Mutating a minibinder against a putative pterin-4-alpha-carbinolamine dehydratase

The target is a putative pterin-4-alpha-carbinolamine dehydratase from Gammaproteobacteria.

Target sequence: MKLNREVVMVPMSRIHHVSYTSRTTMTDSTPAFDTFIRGLIKEPLTTELLDTAIMALEGWQRDSTEGIDCLAATFSFEDFNACMTFAERIAVLADEYDHHPELVIRYGKVTVRWWTHTAGGIAANDVFMATQTSQLTT

Starting binder sequence: NPPVDVEIDPEEIALEPGQSTVVDITITKPGVDPDSELGVEFEDGEIIIEVDDFELIINLKDVPGVTDVLFLGIQVDPENESVRFRFLFHNSQ

A model of the two together, with the target as the first chain:
Amino acid sequence: MKLNREVVMVPMSRIHHVSYTSRTTMTDSTPAFDTFIRGLIKEPLTTELLDTAIMALEGWQRDSTEGIDCLAATFSFEDFNACMTFAERIAVLADEYDHHPELVIRYGKVTVRWWTHTAGGIAANDVFMATQTSQLTT
Amino acid sequence: NPPVDVEIDPEEIALEPGQSTVVDITITKPGVDPDSELGVEFEDGEIIIEVDDFELIINLKDVPGVTDVLFLGIQVDPENESVRFRFLFHNSQ
Repeated sequence: MKLNREVVMVPMSRIHHVSYTSRTTMTDSTPAFDTFIRGLIKEPLTTELLDTAIMALEGWQRDSTEGIDCLAATFSFEDFNACMTFAERIAVLADEYDHHPELVIRYGKVTVRWWTHTAGGIAANDVFMATQTSQLTT
Repeated sequence: NPPVDVEIDPEEIALEPGQSTVVDITITKPGVDPDSELGVEFEDGEIIIEVDDFELIINLKDVPGVTDVLFLGIQVDPENESVRFRFLFHNSQ
């Protein structure tokens, strides 16, 4: 899908809003999502970018337990049913973006691991999914 | 037509070698909710952001020092009819 684009030479302080006169899209596919996935998973993140991204992601760390780097976080809940509810919200999120994590569900805890198999490690979309996962708890 | 508001935080960015900053772009547009059509596209020197029928184009040539942009995430706030796009800007020198 090709959007109407206006190339605007702007400093960040001079962004102008642009009125777009209506666009009809078919909702059974997500063209912007497909473009996003292709643009974000070309390669694993460099160590420099990954380290910086992890600093911006509170509660996530690199975990290489299975021989491939992944972003991992553990979330705490009051009981097993709360863990299952959180896991179901992650499932909806994962299906929406067609990118799926490893989930380990224990009493009161859910451990979530994101990685991109085709990149052989942590790619940009894993950072995006980690951020989206954290937002489910607020 | 109610206006679309765009807020960019921080408003001014110049990255020294090895520096990074988180950049939040918040678009407030009547009717924004979790079902809104949202998109982000990276195309040679540009970030293209879509919120329903609204499009914002950011030209990275005007951001001194930036060599890498990582899209960190989206947060929709339907009560304020806004969506926040979060990025990491980095100078890998």

All structures and effects on binding described here are computed by a model, not measured.

1. The first design carries p.Ile57Arg in strand 5 of the binder, where the isoleucine has no lasting contact with the target. Predicted binding is essentially unchanged. The pose shifts and Arg57 lies near target Arg23, a like charge that presumably offers it nothing. The starting sequence remains the parent.

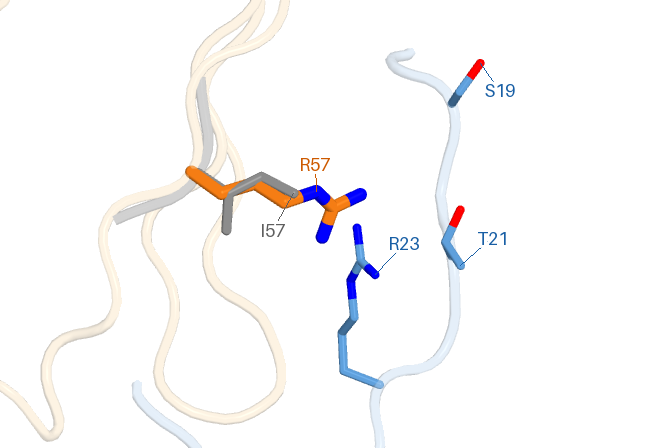
p.Ile57Arg near target Ser19, Thr21 and Arg23, with the old binder overlaid on the new pose; the old side chain is gray, the new one orange and target residues blue. In every panel, a dashed line is a polar contact in that particular model; the discussion ignores those that don't recur across predictions.

2. In p.Gly18Asp + p.Glu50Pro, the strand 2 glycine being replaced grazes target Glu48, and the strand 4 glutamate forms a salt bridge with target Arg23. The pair is predicted to diminish binding, and no reliable pose emerges. Proline removes the charge and may distort the strand, while aspartate could repel target Glu48, but these effects cannot be separated.

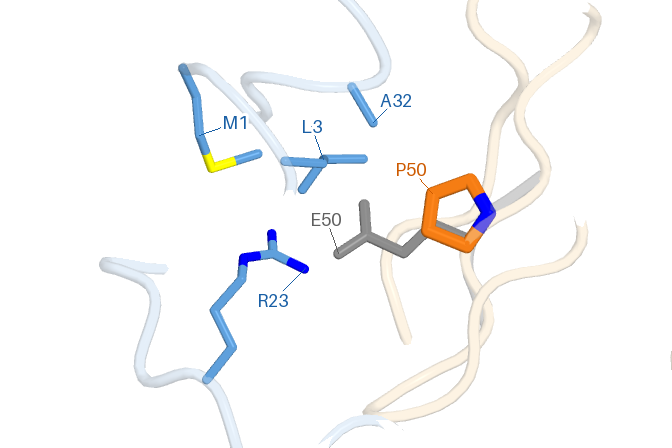
p.Glu50Pro overlaid on the parent's pose, with target Met1, Leu3, Arg23 and Ala32.

3. The mutation p.Leu38Lys replaces a strand 3 leucine that has no steady partner on the target. It is predicted to boost binding. Lys38 forms a salt bridge with target Asp34, a hydrogen bond to Thr35, and main-chain hydrogen bonds with Asp34 and Phe36, so charge pairing probably helps align the backbones. As the pose shifts, target Arg23 also gains a salt bridge with binder Glu37 and a backbone hydrogen bond with binder Asp52. This design becomes the parent.

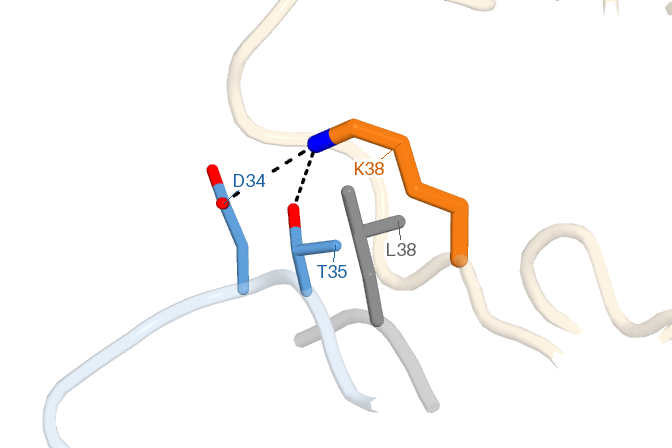
p.Leu38Lys with target Asp34 and Thr35.

4. In strand 1, p.Ile8Arg changes a residue that rests on target Met12 in the starting design but has no stable contact in the parent. Predicted binding diminishes. Arg8 finds no partner either, and the shifted pose loses the links from binder Glu37 and Asp52 to target Arg23. Nothing at position 8 itself explains the result.

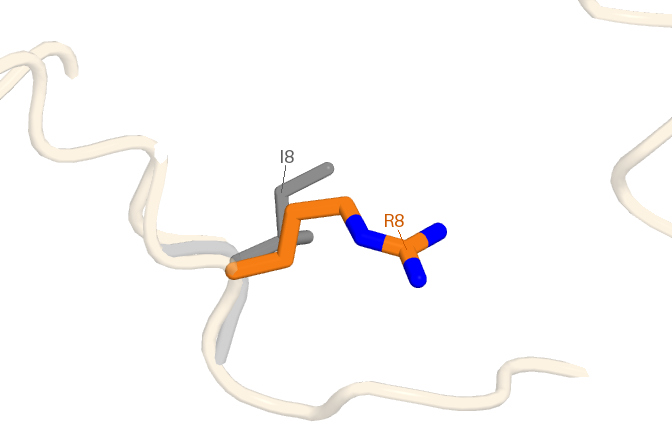
p.Ile8Arg, with the old binder overlaid on the new pose and no target residue near enough to draw.

5. Binder Leu88, in strand 7, sits against Thr52 and Ala53 of a target helix, and p.Leu88Met keeps it hydrophobic. The design is predicted to diminish binding. Methionine touches the same residues, though the pose moves and the same links to target Arg23 disappear. This patch may prefer leucine's compact, branched shape to a longer, more flexible chain.

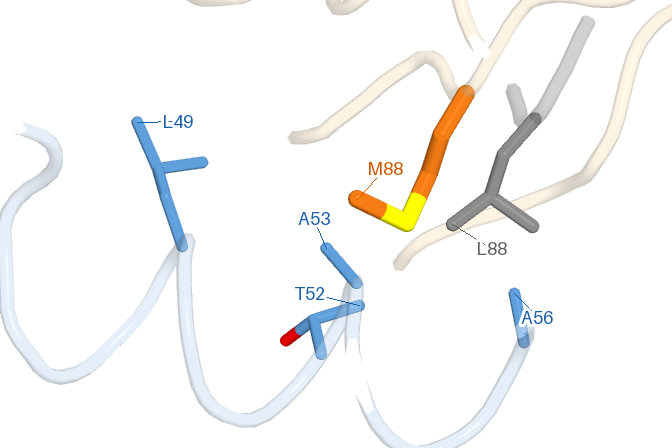
p.Leu88Met with target Leu49, Thr52, Ala53 and Ala56.

6. With p.Glu55Lys, the charge is reversed at a strand 5 position that only brushes target Val18. This is predicted to diminish binding sharply. The binder adopts a different pose, in which Lys55 has no persistent contact. So light an original contact hardly explains the loss, although a positive charge may be unwelcome near a target segment bearing Arg14 and Arg23.

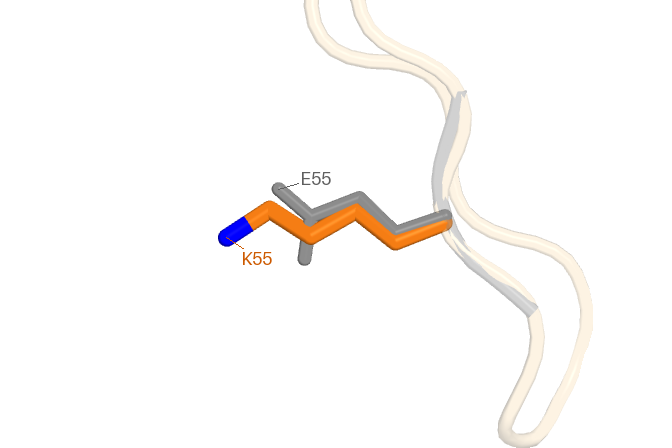
p.Glu55Lys, with the old binder overlaid on the new pose and no target residue within drawing range.

7. The mutation p.Leu70Ile alters a strand 6 residue nestled among target Leu45, Leu49, Ala124 and Val127. The swap is predicted to diminish binding. Ile70 retains only target Leu49, and binder Asp52 loses its hydrogen bond to target Arg23 as the pose shifts. Moving the branch closer to the backbone apparently leaves this hydrophobic pocket poorly filled.

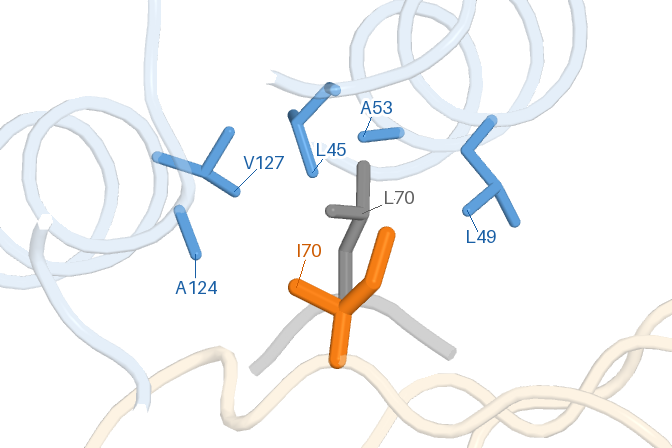
p.Leu70Ile with target Leu45, Leu49, Ala53, Ala124 and Val127.

8. In strand 3, p.Glu41Ile replaces a glutamate that lies along target Arg38 and pairs with its charge. Predicted binding holds about level, and the parent stays. Ile41 contacts target Phe36 and Arg38, while the shifted pose gives up the links from binder Glu37 and Asp52 to target Arg23. New nonpolar packing may roughly repay the lost polar interactions.

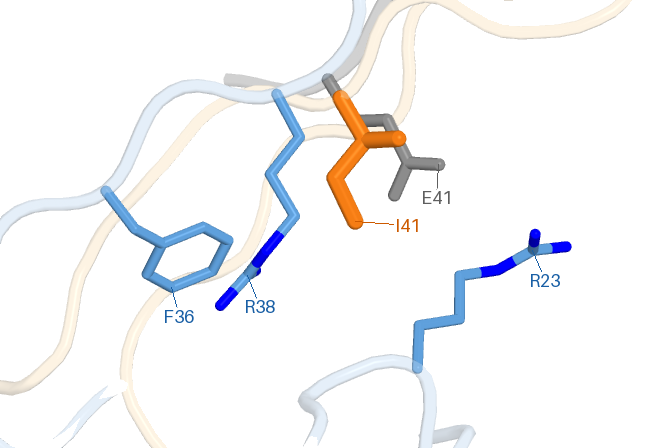
p.Glu41Ile with target Arg23, Phe36 and Arg38.

9. Binder Phe54, in strand 5, meets target Val18 in the starting design but has no steady partner in the parent, and p.Phe54Asn makes it smaller and polar. The model predicts diminished binding. Asn54 also lacks a partner, and the links to target Arg23 again vanish with a shift in pose. Local contacts offer no explanation, though asparagine generally suits a strand less well.

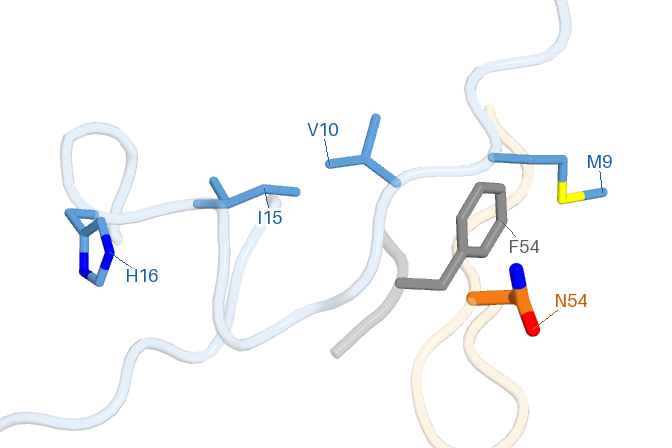
p.Phe54Asn with target Met9, Val10, Ile15 and His16.

10. The design p.Leu70Gln returns to the leucine held by target Leu45, Leu49, Ala124 and Val127. It is predicted to diminish binding severely, and the model cannot place the binder with confidence. Burying an amide among nonpolar side chains is probably costly. Taken with the isoleucine result, this suggests that the pocket needs both hydrophobicity and leucine's shape.

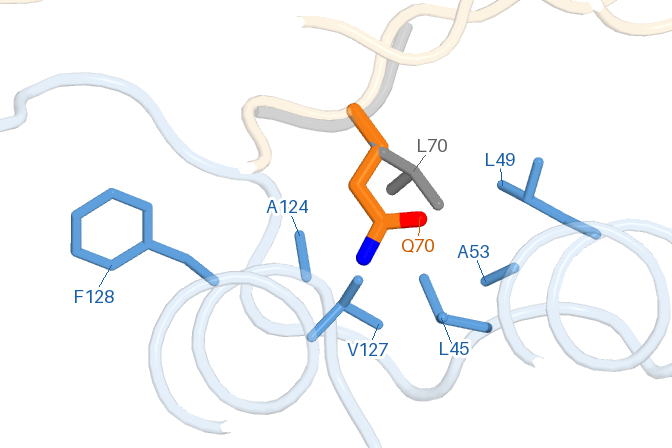
p.Leu70Gln overlaid on the parent's pose, with target Leu45, Leu49, Ala53, Ala124, Val127 and Phe128.

11. The combination p.Leu56Phe + p.Leu72Pro changes a strand 5 leucine without a lasting contact and a strand 6 leucine whose backbone hydrogen-bonds to target Thr131. Predicted binding diminishes greatly. Neither new residue holds a contact in the shifted pose. Proline lacks an amide hydrogen and fits strands poorly, making it the likelier cause, but the phenylalanine may contribute.

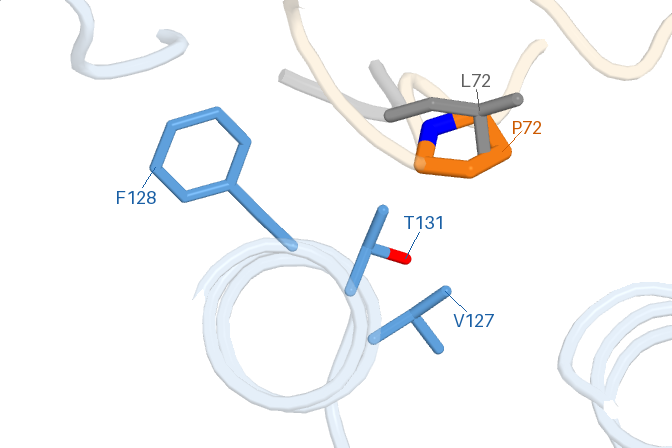
p.Leu72Pro with target Val127, Phe128 and Thr131.

12. With p.Leu88Phe, an aromatic ring replaces the leucine resting on target Thr52 and Ala53. The mutation is predicted to diminish binding steeply, leaving no trustworthy pose to inspect. The ring may be too bulky to lie against the helix. Since methionine also loses ground, a close fit seems to matter more here than hydrophobicity alone.

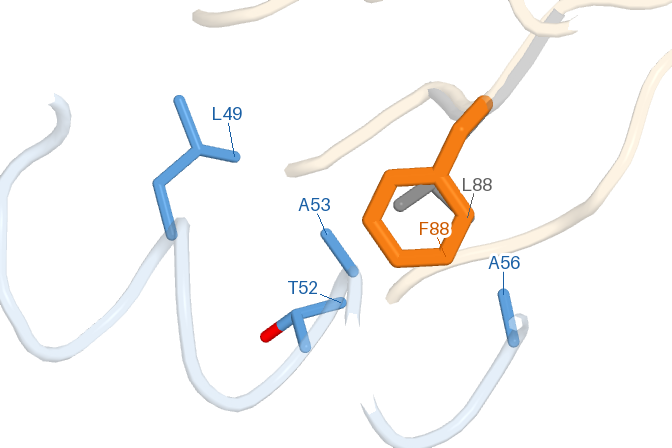
p.Leu88Phe overlaid on the parent's pose, with target Leu49, Thr52, Ala53 and Ala56.

13. The design p.Ile13Val + p.Phe71Leu trims a loop residue with no stable contact and a strand 6 residue lying against target Ile37 and Phe128. Together they are predicted to boost binding, giving a new parent. Val13 remains unengaged, and Leu71 keeps the ring's partners, perhaps fitting between them more easily, though neither mutation is tested alone. The shifted pose loses the links from binder Glu37 and Asp52 to target Arg23, which therefore appear dispensable.

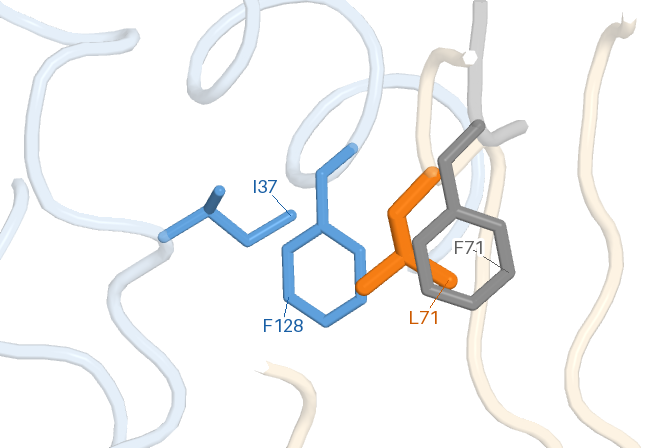
p.Phe71Leu with target Ile37 and Phe128.

14. In strand 3, p.Glu43Gln neutralizes a glutamate that has no regular partner on the target. Predicted binding stays much the same, and the mutation is not kept. The pose shifts, but Gln43 is equally unengaged, so this charge seems to matter little.

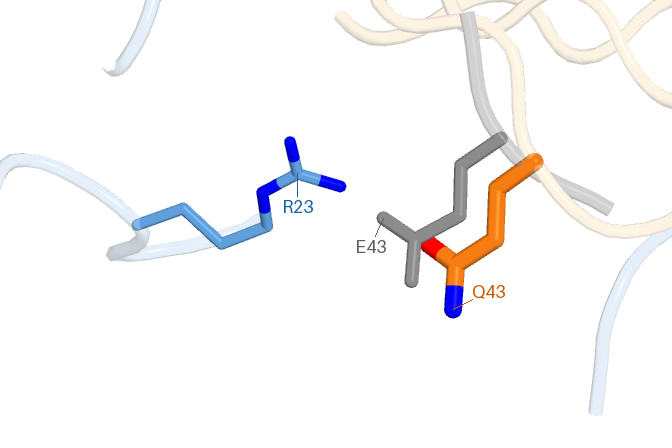
p.Glu43Gln with target Arg23.

15. Binder Glu37, in a loop, now only skims target Phe33, and p.Glu37Phe makes it aromatic. This design is predicted to boost binding and becomes the parent. Phe37 settles against target Phe36. In the adjusted pose, binder Val40 and Phe42 gain main-chain hydrogen bonds with target Phe36 and Arg38, respectively, and binder Ser20 hydrogen-bonds to target Thr52. The aromatic contact plausibly anchors this target segment so that it can pair along strand 3.

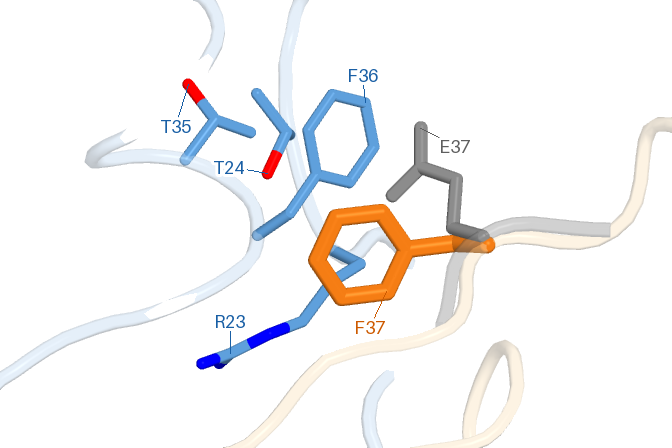
p.Glu37Phe near target Arg23, Thr24, Thr35 and Phe36, with the old binder overlaid on the new pose.

16. The mutation p.Gly73Thr adds a side chain in strand 6, where glycine lightly meets target Phe128, Thr131 and Gln132. It is predicted to diminish binding strongly. Thr73 presses on target Thr131 and Gln135, but the pose shifts, breaking the hydrogen bonds from the binder's Ile74 backbone to target Gln135 and from binder Ser20 to target Thr52. Glycine probably lets the strand approach the helix more closely than threonine allows.

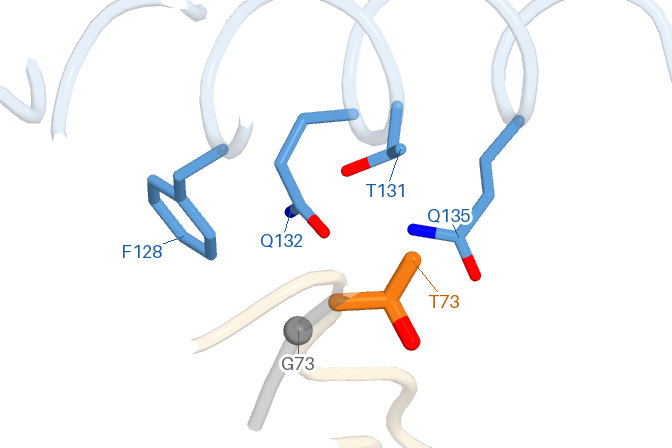
p.Gly73Thr with target Phe128, Thr131, Gln132 and Gln135.

17. In strand 5, p.Leu56Val shortens a leucine that now leans on target Ile15. Predicted binding diminishes. Val56 only grazes target Glu6 and Val7. In the shifted pose, binder Val6 and Ile8 reach target Arg5, and binder Glu11 pairs its backbone with target Leu3. Meanwhile binder Phe42 loses its main-chain bond to target Arg38 and its packing against Gly39 and Leu40. The new contacts apparently do not make up for those lost.

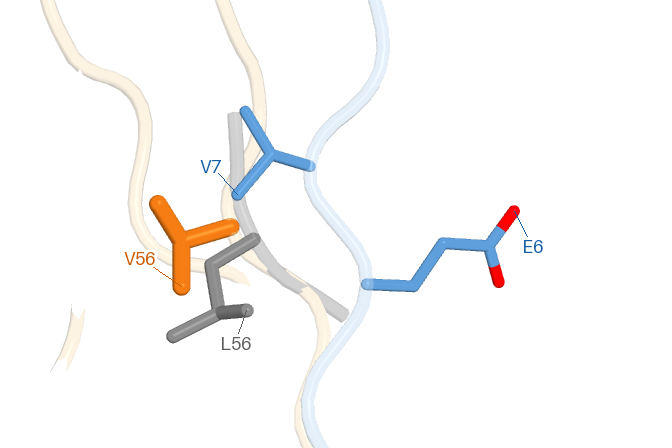
p.Leu56Val near target Glu6 and Val7, with the old binder overlaid on the new pose.

The best overall is design 15, which carries p.Ile13Val + p.Glu37Phe + p.Leu38Lys + p.Phe71Leu. It is predicted to bind far better than the starting design, and its interface is modelled with confidence.

Final binder sequence: NPPVDVEIDPEEVALEPGQSTVVDITITKPGVDPDSFKGVEFEDGEIIIEVDDFELIINLKDVPGVTDVLLLGIQVDPENESVRFRFLFHNSQ

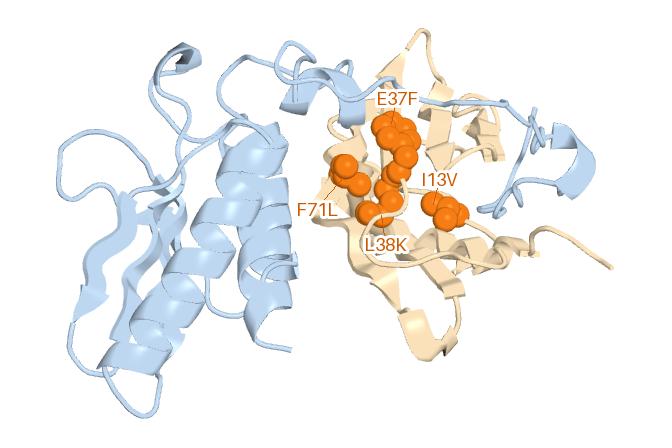
The whole final complex, with the target pale blue, the binder pale orange and side chains that differ from the start as orange spheres.

The predictions favor a binder that fits strands 6 and 7 closely against the target's helices. They favor leucine at binder position 70, against target Leu45, Leu49 and Ala124, and at 88, against target Thr52 and Ala53. Leucine also serves at 71, beside target Ile37 and Phe128. Glycine is preferred at 73, between binder Leu72 and Ile74, whose backbones hydrogen-bond to the target helix bearing Thr131, Gln132 and Gln135. Binder His90 adds a hydrogen bond to target Glu48, though it is never varied.

They also favor backbone pairing of binder Val40 and Phe42 with the target's Phe36 to Arg38 stretch, accompanied by an aromatic ring at binder position 37 and lysine at 38, although the lysine's initial contacts do not persist in the final model. In strand 5, binder Glu55 and Leu56 are worth keeping against target Val18 and Ile15. The changes predicted to cost most are a polar residue at 70, a ring at 88, threonine at 73 and lysine at 55. Strand prolines look risky too, though they appear only alongside other mutations.